Designing a minibinder against 8-oxo-dGTP diphosphatase

The target is 8-oxo-dGTP diphosphatase, an enzyme that breaks down an oxidized nucleotide before it can enter DNA. The site is one face of a helix, together with the strands and loops beside it, and it is rich in glutamates.

The target's sequence is: MAKKYIRVVGAVIEDDNNFILCAQRPEGKNLALKWEFPGGKIEEGETPDEALKRELVEEMTLDISIGEKITTTEYEYDFGIVELTTYYAKILAGEIELLEHVQMKWVDPAEIDKLDWAPADIPAIGIIKRKSGNRV

The starting binder, a helical protein of 91 residues, is: MTAEERRLRRFARRLNRVAELLAERARRDGASREEVEEELLELFATYFRVLSRRFDDAILEDLYRDFARAMAERFGIRAARWRDFRARYLR

Backbone model:
């Protein structure tokens, strides 16, 4: 029995204080109320950057610049195997609208591991937190 | 209207809102008319490239017409600039 393989991108959006935008998934869907980085599936014909830019317009009414890749994580859920690639990003234009998520928070990266993250997102959290500890 | 067309129209409304906010900020930051125009056209070119891989030309033509109308009415983008844009991204 082959599980679905789902290629997903996520944006680690930093503000001018290096706080990070975190979003909480809605009830009634997979990983209900878990925290995640905004993003979504790479659709056929898209590059990862194109998918991420499209998802942020669709989900939050934002245009973002995409910076350094953080990591790629593969995690097996009961609904499928998720390959999540995360990138640092910044907002170029728009205003945040919560169109799919139930809430969002700007979080100090030193405290970012305190949210109840979706499992696929967790490896990126470790990297983000270590990078913030090295910024003196 | 198909589910695909509804998704595209929602996307178009959101991208138009992004464009409005981009133009407002650029003007407040002292950008010239020409600079705002170039930023808006580049924004739309970016997203039209993405969308052209997903949707057929008829659906994209409807999106182009909606954007051209909004851009002319709200942002003053010259018609020649929209004709060049259309030729590059709609077939």
């Amino acid at each position: 029995m082959a599980k679905k393989y789902i290629r997903v991108v996520g944006a680690v959006i930093e503000d001018d204080n290096n706080f990070i935008l975190c979003a909480q998934r809605p009830e009634g869907k997979n990983l209900a109320l878990k925290w995640e980085f905004p993003g979504g599936k790479i659709e056929e014909g898209e590059t990862p950057d194109e998918a991420l830019k499209r998802e942020l317009v669709e989900e939050m009414t934002l245009d973002i610049s995409i910076g350094e890749k953080i990591t790629t994580t593969e995690y097996e859920y009961d609904f499928g195997i998720v390959e999540l690639t995360t990138y640092y990003a910044k907002i170029l234009a728009g205003e945040i609208e919560l169109l799919e998520h139930v809430q969002m928070k700007w979080v100090d990266p030193a405290e970012i591991d305190k949210l109840d993250w979706a499992p696929a997102d967790i490896p990126a959290i470790g990297i983000i937190k270590r990078k913030s500890g090295n910024r003196v | 209207m198909t589910a695909e067309e509804r998704r595209l129209r929602r996307f178009a409304r959101r991208l138009n809102r992004v464009a409005e906010l981009l133009a407002e900020r650029a003007r407040r930051d002292g950008a010239s008319r020409e600079e705002v125009e170039e930023e808006l056209l580049e924004l739309f070119a970016t997203y039209f490239r993405v969308l052209s891989r997903r949707f057929d030309d008829a659906i994209l033509e409807d999106l182009y017409r909606d954007f051209a109308r909004a851009m002319a009415e709200r942002f003053g983008i010259r018609a020649a600039r929209w004709r060049d844009f259309r030729a590059r991204y709609l077939r």

Every structure and every shift in binding described here is a computer prediction, and none has been measured.

The binder's first helix runs from target E43, across V57 and E58, to the loop around G94. Its second helix faces target E50, K53 and D63. Each variant is made from the best design so far and compared with it.

We begin with V to I at position 18, in the first helix, where the valine rests against target T61, L62 and A93. The variant ranks better. Isoleucine keeps those neighbors and also reaches target V57 and G94, while binder R14 now meets V57 too. The extra carbon probably fills this largely nonpolar patch more fully. I18 is carried forward.

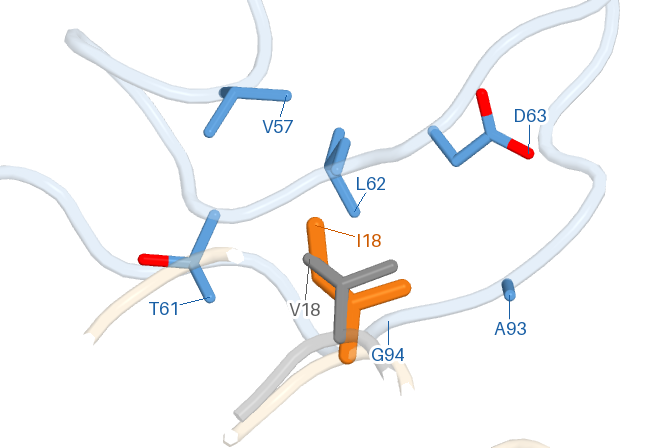
V to I at position 18 near target V57, T61, L62, A93 and G94, with the old side chain in gray, the new one in orange and target residues in blue. Each close-up shows one of several predicted models, with close polar atoms joined by dashes; only those that persist from model to model count as bonds in the text.

Next door, we have R to K at position 17. The arginine lies against target T61 and forms a salt bridge with E95. This variant scores above the best design so far, and K17 stays. Lysine still touches T61 but pairs with target E97 instead, and binder T46 loses its contact with target K53. Trading one salt bridge for another does not clearly explain the gain.

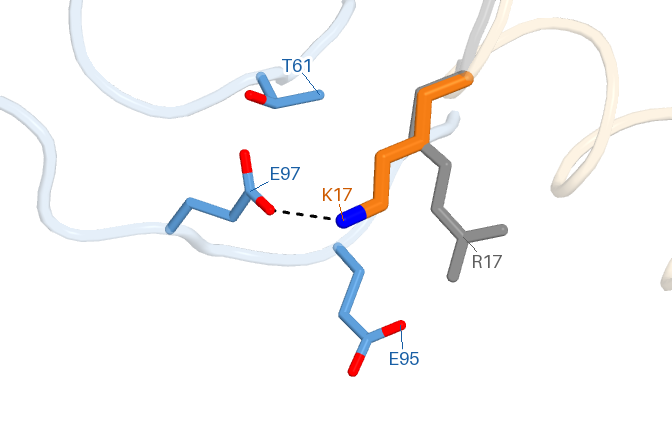
R to K at position 17, with target T61, E95 and E97.

Now take two changes together, R to K at position 7 and L to V at position 43. Binder R7 bridges target E43 and E58, and L43, in the second helix, leans on target D63. The pair ranks far worse and is dropped. Lysine only grazes E58, valine has no lasting contact, and binder R54 exchanges target E43 for E58. Disrupted charge pairing around E43 is a plausible cause, but the two changes cannot be separated.

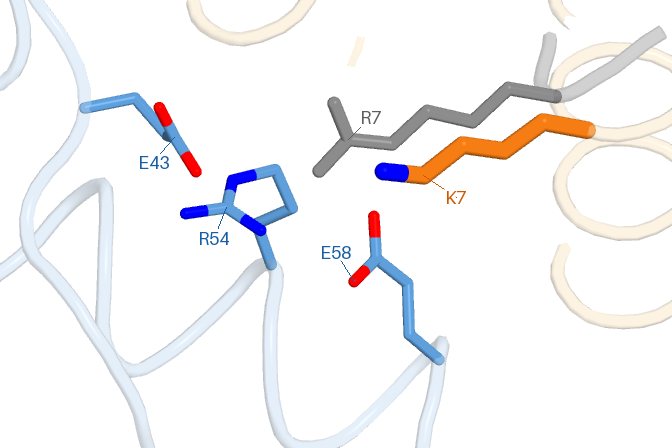
R to K at position 7, with target E43, R54 and E58.

Consider R to A at position 14. This arginine lies across target V57, E58 and L99 and hydrogen-bonds to the backbone of E58. The variant ranks about the same, so R14 remains. Alanine merely brushes V57 and T61, which suggests that the arginine contributes less than its contacts imply.

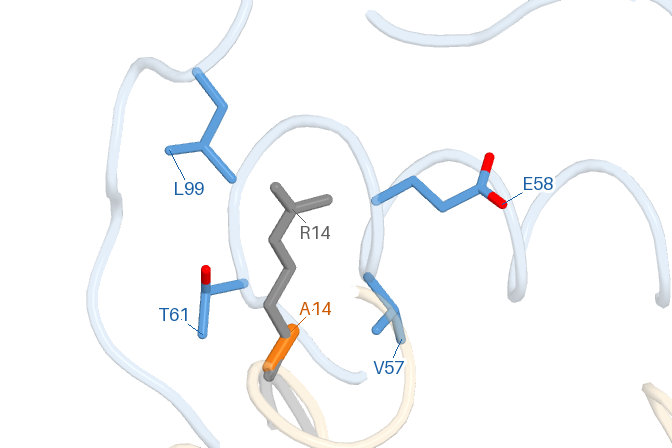
R to A at position 14, with target V57, E58, T61 and L99.

In the second helix, L to N at position 43 comes with R to W at position 54. The leucine touches target D63. Binder R54 forms salt bridges with target E43 and E46, though it sits near the target's own R54. Predicted binding is much weaker, and neither change is kept. Asparagine hydrogen-bonds to D63, but tryptophan simply lies against E43, and binder R7 loses its bridge to that glutamate. Leaving these acidic residues unpaired may be costly, although the change at 43 could also contribute.

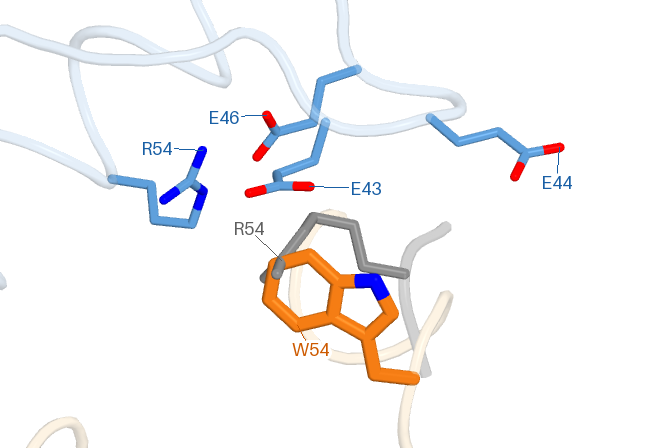
R to W at position 54, with target E43, E44, E46 and R54.

Another variant combines Y to F at position 47 with R to N at position 53. The tyrosine sits against target K53, V57 and D63, with a hydrogen bond to D63, and the arginine pairs with target E50. It scores below the best design so far and is set aside. Phenylalanine keeps the ring's contacts but lacks the hydroxyl for that bond, while asparagine hardly reaches target G45 and E50. Either lost polar interaction, or both, could be responsible.

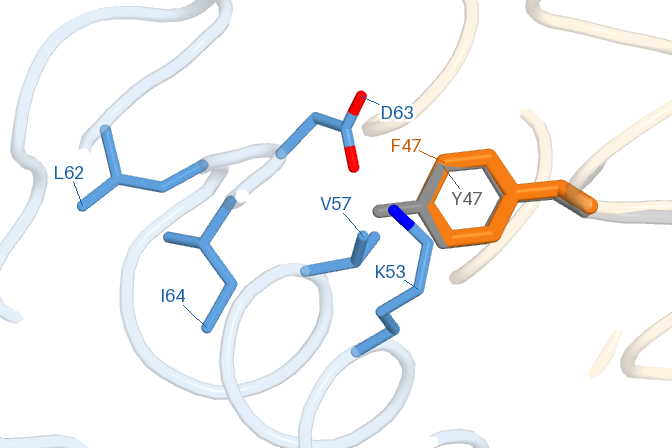
Y to F at position 47, with target K53, V57 and D63.

What about I to L at position 18? The isoleucine nestles among target V57, T61, L62, A93 and G94. This variant is predicted to bind far more weakly, so I18 stays. Leucine loses G94, and binder L22 loses target A93. These side chains are isomers, so shape is the likely issue: isoleucine, like valine, branches close to the backbone, whereas leucine branches one carbon farther out.

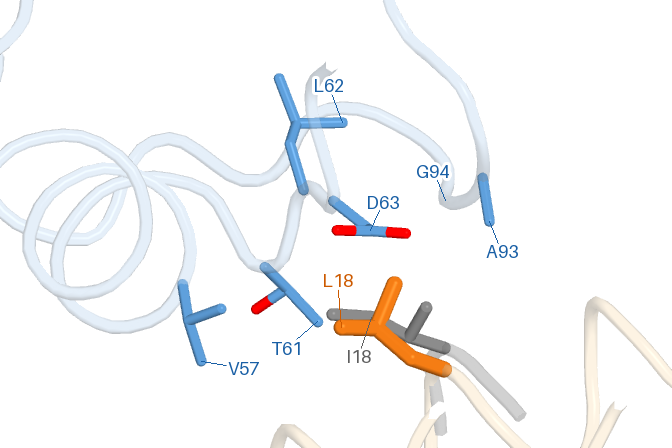
I to L at position 18, with target V57, T61, L62, A93 and G94.

One helical turn along comes L to T at position 21, where the leucine covers target G94 and E95. The ranking is essentially unchanged, and the threonine is not adopted. It touches the same residues and adds a hydrogen bond to the backbone of G94. That bond may just offset the loss of nonpolar surface.

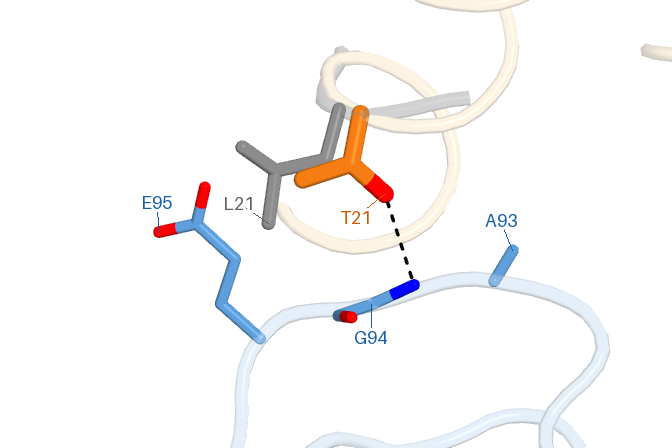
L to T at position 21, with target A93, G94 and E95.

Then we have K to Y at position 17 together with I to L at position 18. The lysine touches target T61 and bridges to E97, and the isoleucine occupies the patch from V57 to G94. The combination scores far below the best design so far and is discarded. Tyrosine keeps T61 without the salt bridge, leucine misses V57 and G94, and binder L21, L22 and L43 each lose contact with a target neighbor. Since L18 alone ranks far worse, it is probably enough to explain this result.

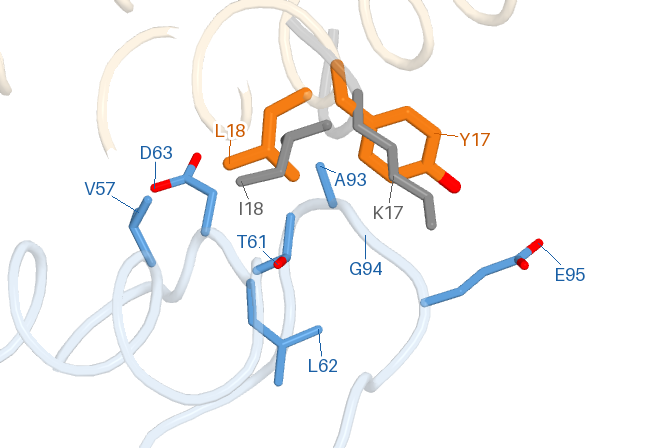
K to Y at position 17 and I to L at position 18, with target V57, T61, L62, A93, G94 and E95.

The next variant changes both helices, with L to S at position 21 and V to M at position 50. The leucine lies on target G94 and E95, and the valine meets target E50. Tighter binding is predicted, and both changes are carried forward. Serine hydrogen-bonds to the backbone of G94, the longer methionine reaches target K53 as well as E50, and binder R53 gains a hydrogen bond to the backbone of target G45. Threonine made the same G94 bond without benefit, which hints at a role for methionine, but neither change is tested alone.

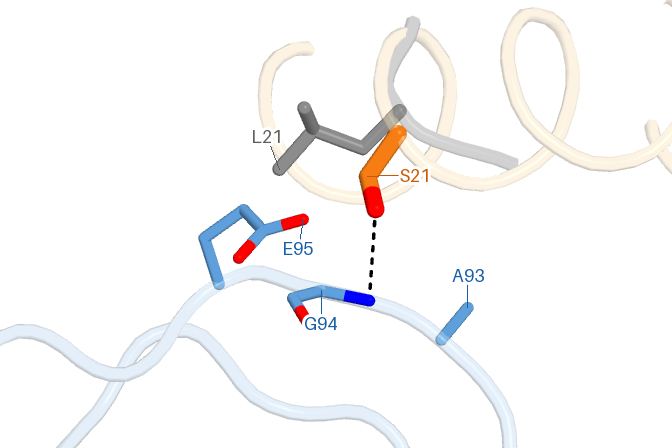
L to S at position 21, with target A93, G94 and E95.

In the third helix, we try A to E at position 58 and R to D at position 65. Neither original residue has a persistent contact with the target. The variant scores level with the best design so far and is not kept. The new side chains also stay clear, which probably explains why the added negative charge matters little, although binder R53 loses its bond to target G45.

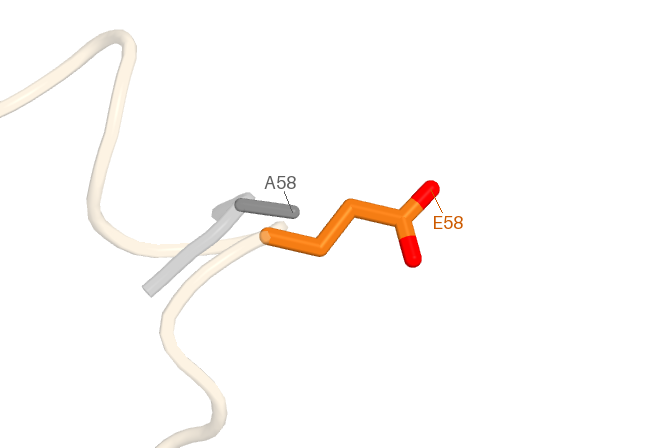
A to E at position 58, with no target residue close enough to be drawn.

Back in the second helix comes L to M at position 43, where the leucine contacts target D63. Predicted binding holds steady, and L43 remains. Methionine only skims D63, so close contact there seems dispensable. That points toward the changes at 7 and 54 in the earlier pairs, without clearing valine or asparagine at 43.

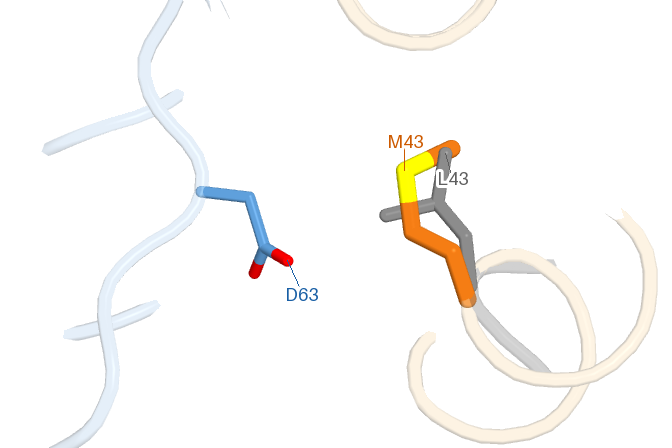
L to M at position 43, with target D63.

Now consider D to P at position 57, a third-helix aspartate that does not engage the target. The variant ranks no better and no worse, and is left behind. Proline makes no contact either. It often disrupts helices, but this spot, just after the second helix, apparently accommodates it.

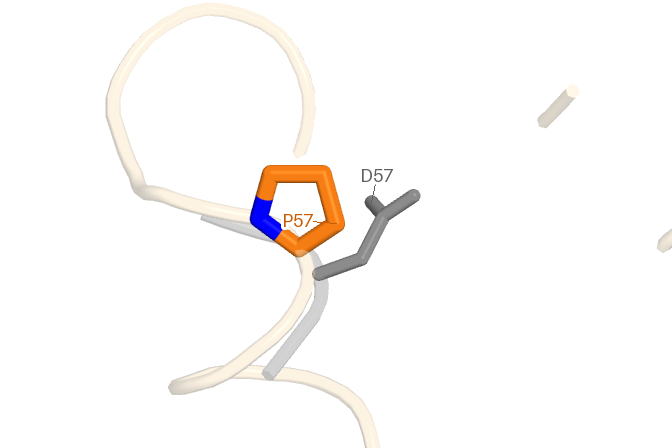
D to P at position 57, with no target residue near enough to be shown.

With R to K at position 25, we change an arginine that hydrogen-bonds to the backbone of target L92. The variant scores about the same, and R25 stays. Lysine finds no regular partner, and the bond from binder R53 to target G45 also disappears. Both bonds appear to be worth little.

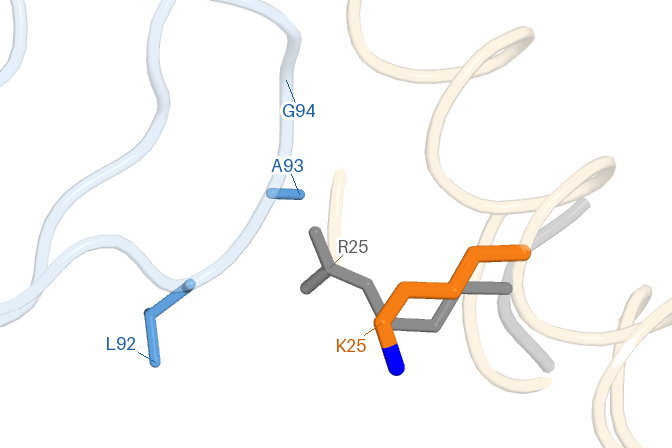
R to K at position 25, with target L92, A93 and G94.

We return to the arginine that spans target V57, E58 and L99 and bonds to the E58 backbone, with R to L at position 14. The ranking hardly moves, and the arginine is retained. Leucine keeps those neighbors and adds T61 but cannot make the bond, and binder S21 loses its own bond to target G94. Taken with the alanine result, this suggests a tolerant position.

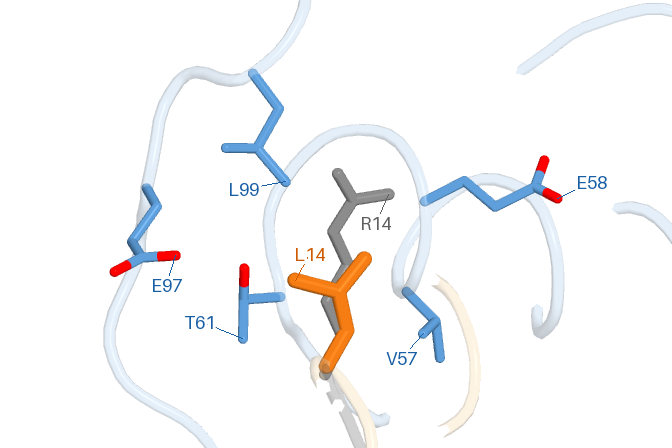
R to L at position 14, with target V57, E58, T61 and L99.

Here is K to Y at position 17 on its own, replacing the lysine that touches target T61 and pairs with E97. It ranks alongside the best design so far and is not adopted. Tyrosine has only a glancing contact with T61, and binder R14 and R53 lose their bonds to the target backbone. The salt bridge thus seems optional, which supports attributing the earlier pair's large drop to L18.

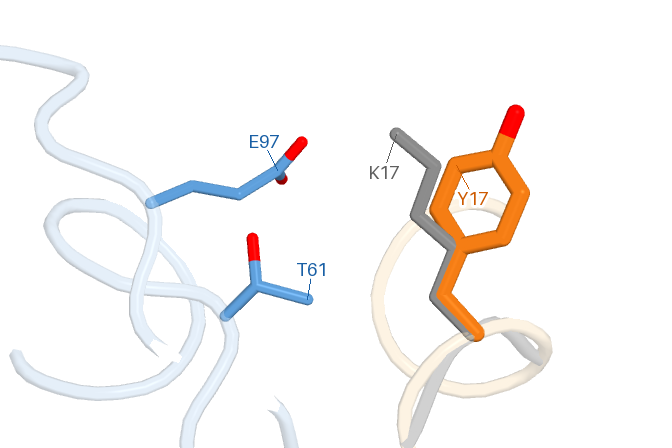
K to Y at position 17, with target T61 and E97.

Another pair is T to E at position 46 and F to I at position 85. The threonine just brushes target K53, and the phenylalanine, in the fourth helix, has no settled target contact. Predicted binding is about unchanged, and neither is kept. The new glutamate forms a salt bridge with K53 but also sits near target D63, so attraction and repulsion may cancel. Isoleucine stays out of the interface.

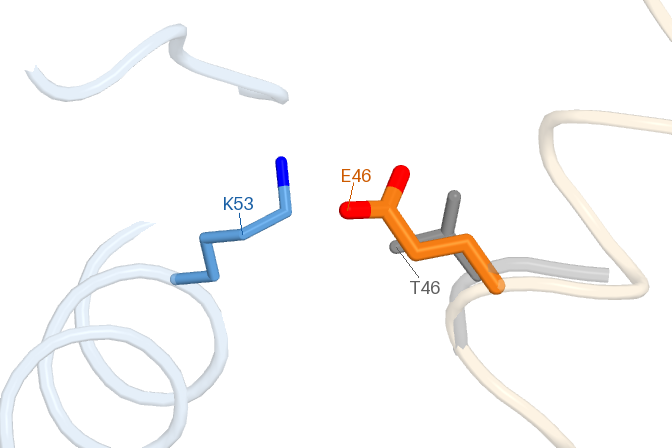
T to E at position 46, with target K53.

Then comes K to R at position 17, restoring the starting residue in place of the lysine beside target T61 and E97. The two designs score about equally, so K17 stays. Arginine now pairs with E97, rather than E95 as it did originally, and no longer touches T61. Lysine's earlier advantage may therefore depend on the surrounding residues.

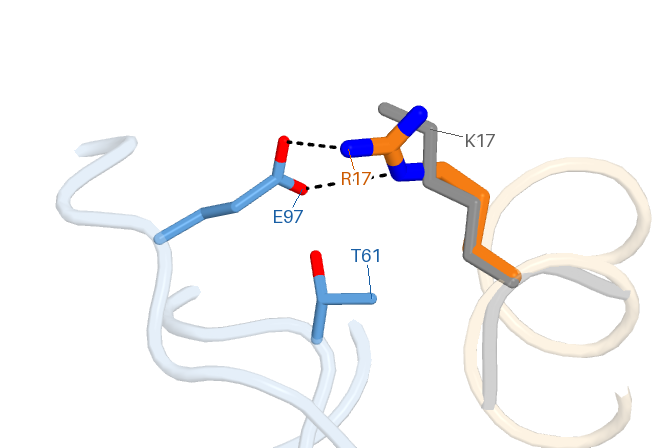
K to R at position 17, with target T61 and E97.

The best design overall carries R to K at position 17, V to I at position 18, L to S at position 21 and V to M at position 50. It ranks far better than the start, and its interface is predicted with confidence.

Its sequence is: MTAEERRLRRFARRLNKIAESLAERARRDGASREEVEEELLELFATYFRMLSRRFDDAILEDLYRDFARAMAERFGIRAARWRDFRARYLR

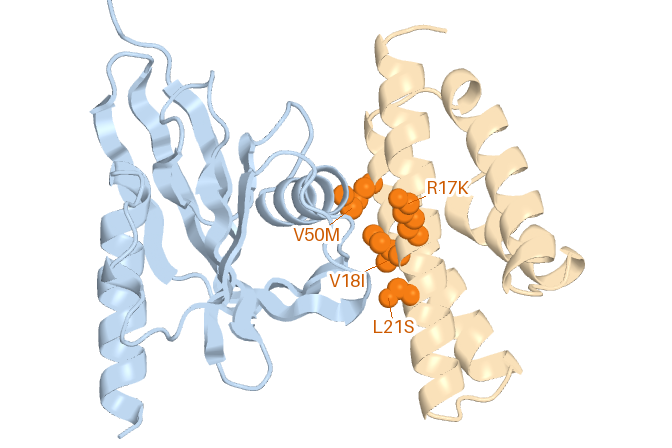
The final complex, with the target in pale blue, the binder in pale orange and the side chains that differ from the start as orange spheres.

So what does this target want? Most clearly, the predictions favor isoleucine at binder position 18, fitted against target V57, T61, L62, A93 and G94, and they strongly disfavor leucine there. Binder F11 and L22 flank that contact, though neither is varied. Serine at 21 and methionine at 50 are favored as a pair.

The predictions also favor keeping arginines at binder positions 7, 53 and 54, facing target E43, E46, E50 and E58, and tyrosine at 47, bonded to target D63. That evidence comes from paired changes, so each residue's share is uncertain, but removing these charges or the hydroxyl, or shortening R7 to lysine, looks best avoided. Positions 14, 17 and 25 are more forgiving in the final design or its predecessors, and the changes tried away from the interface offer no predicted gain.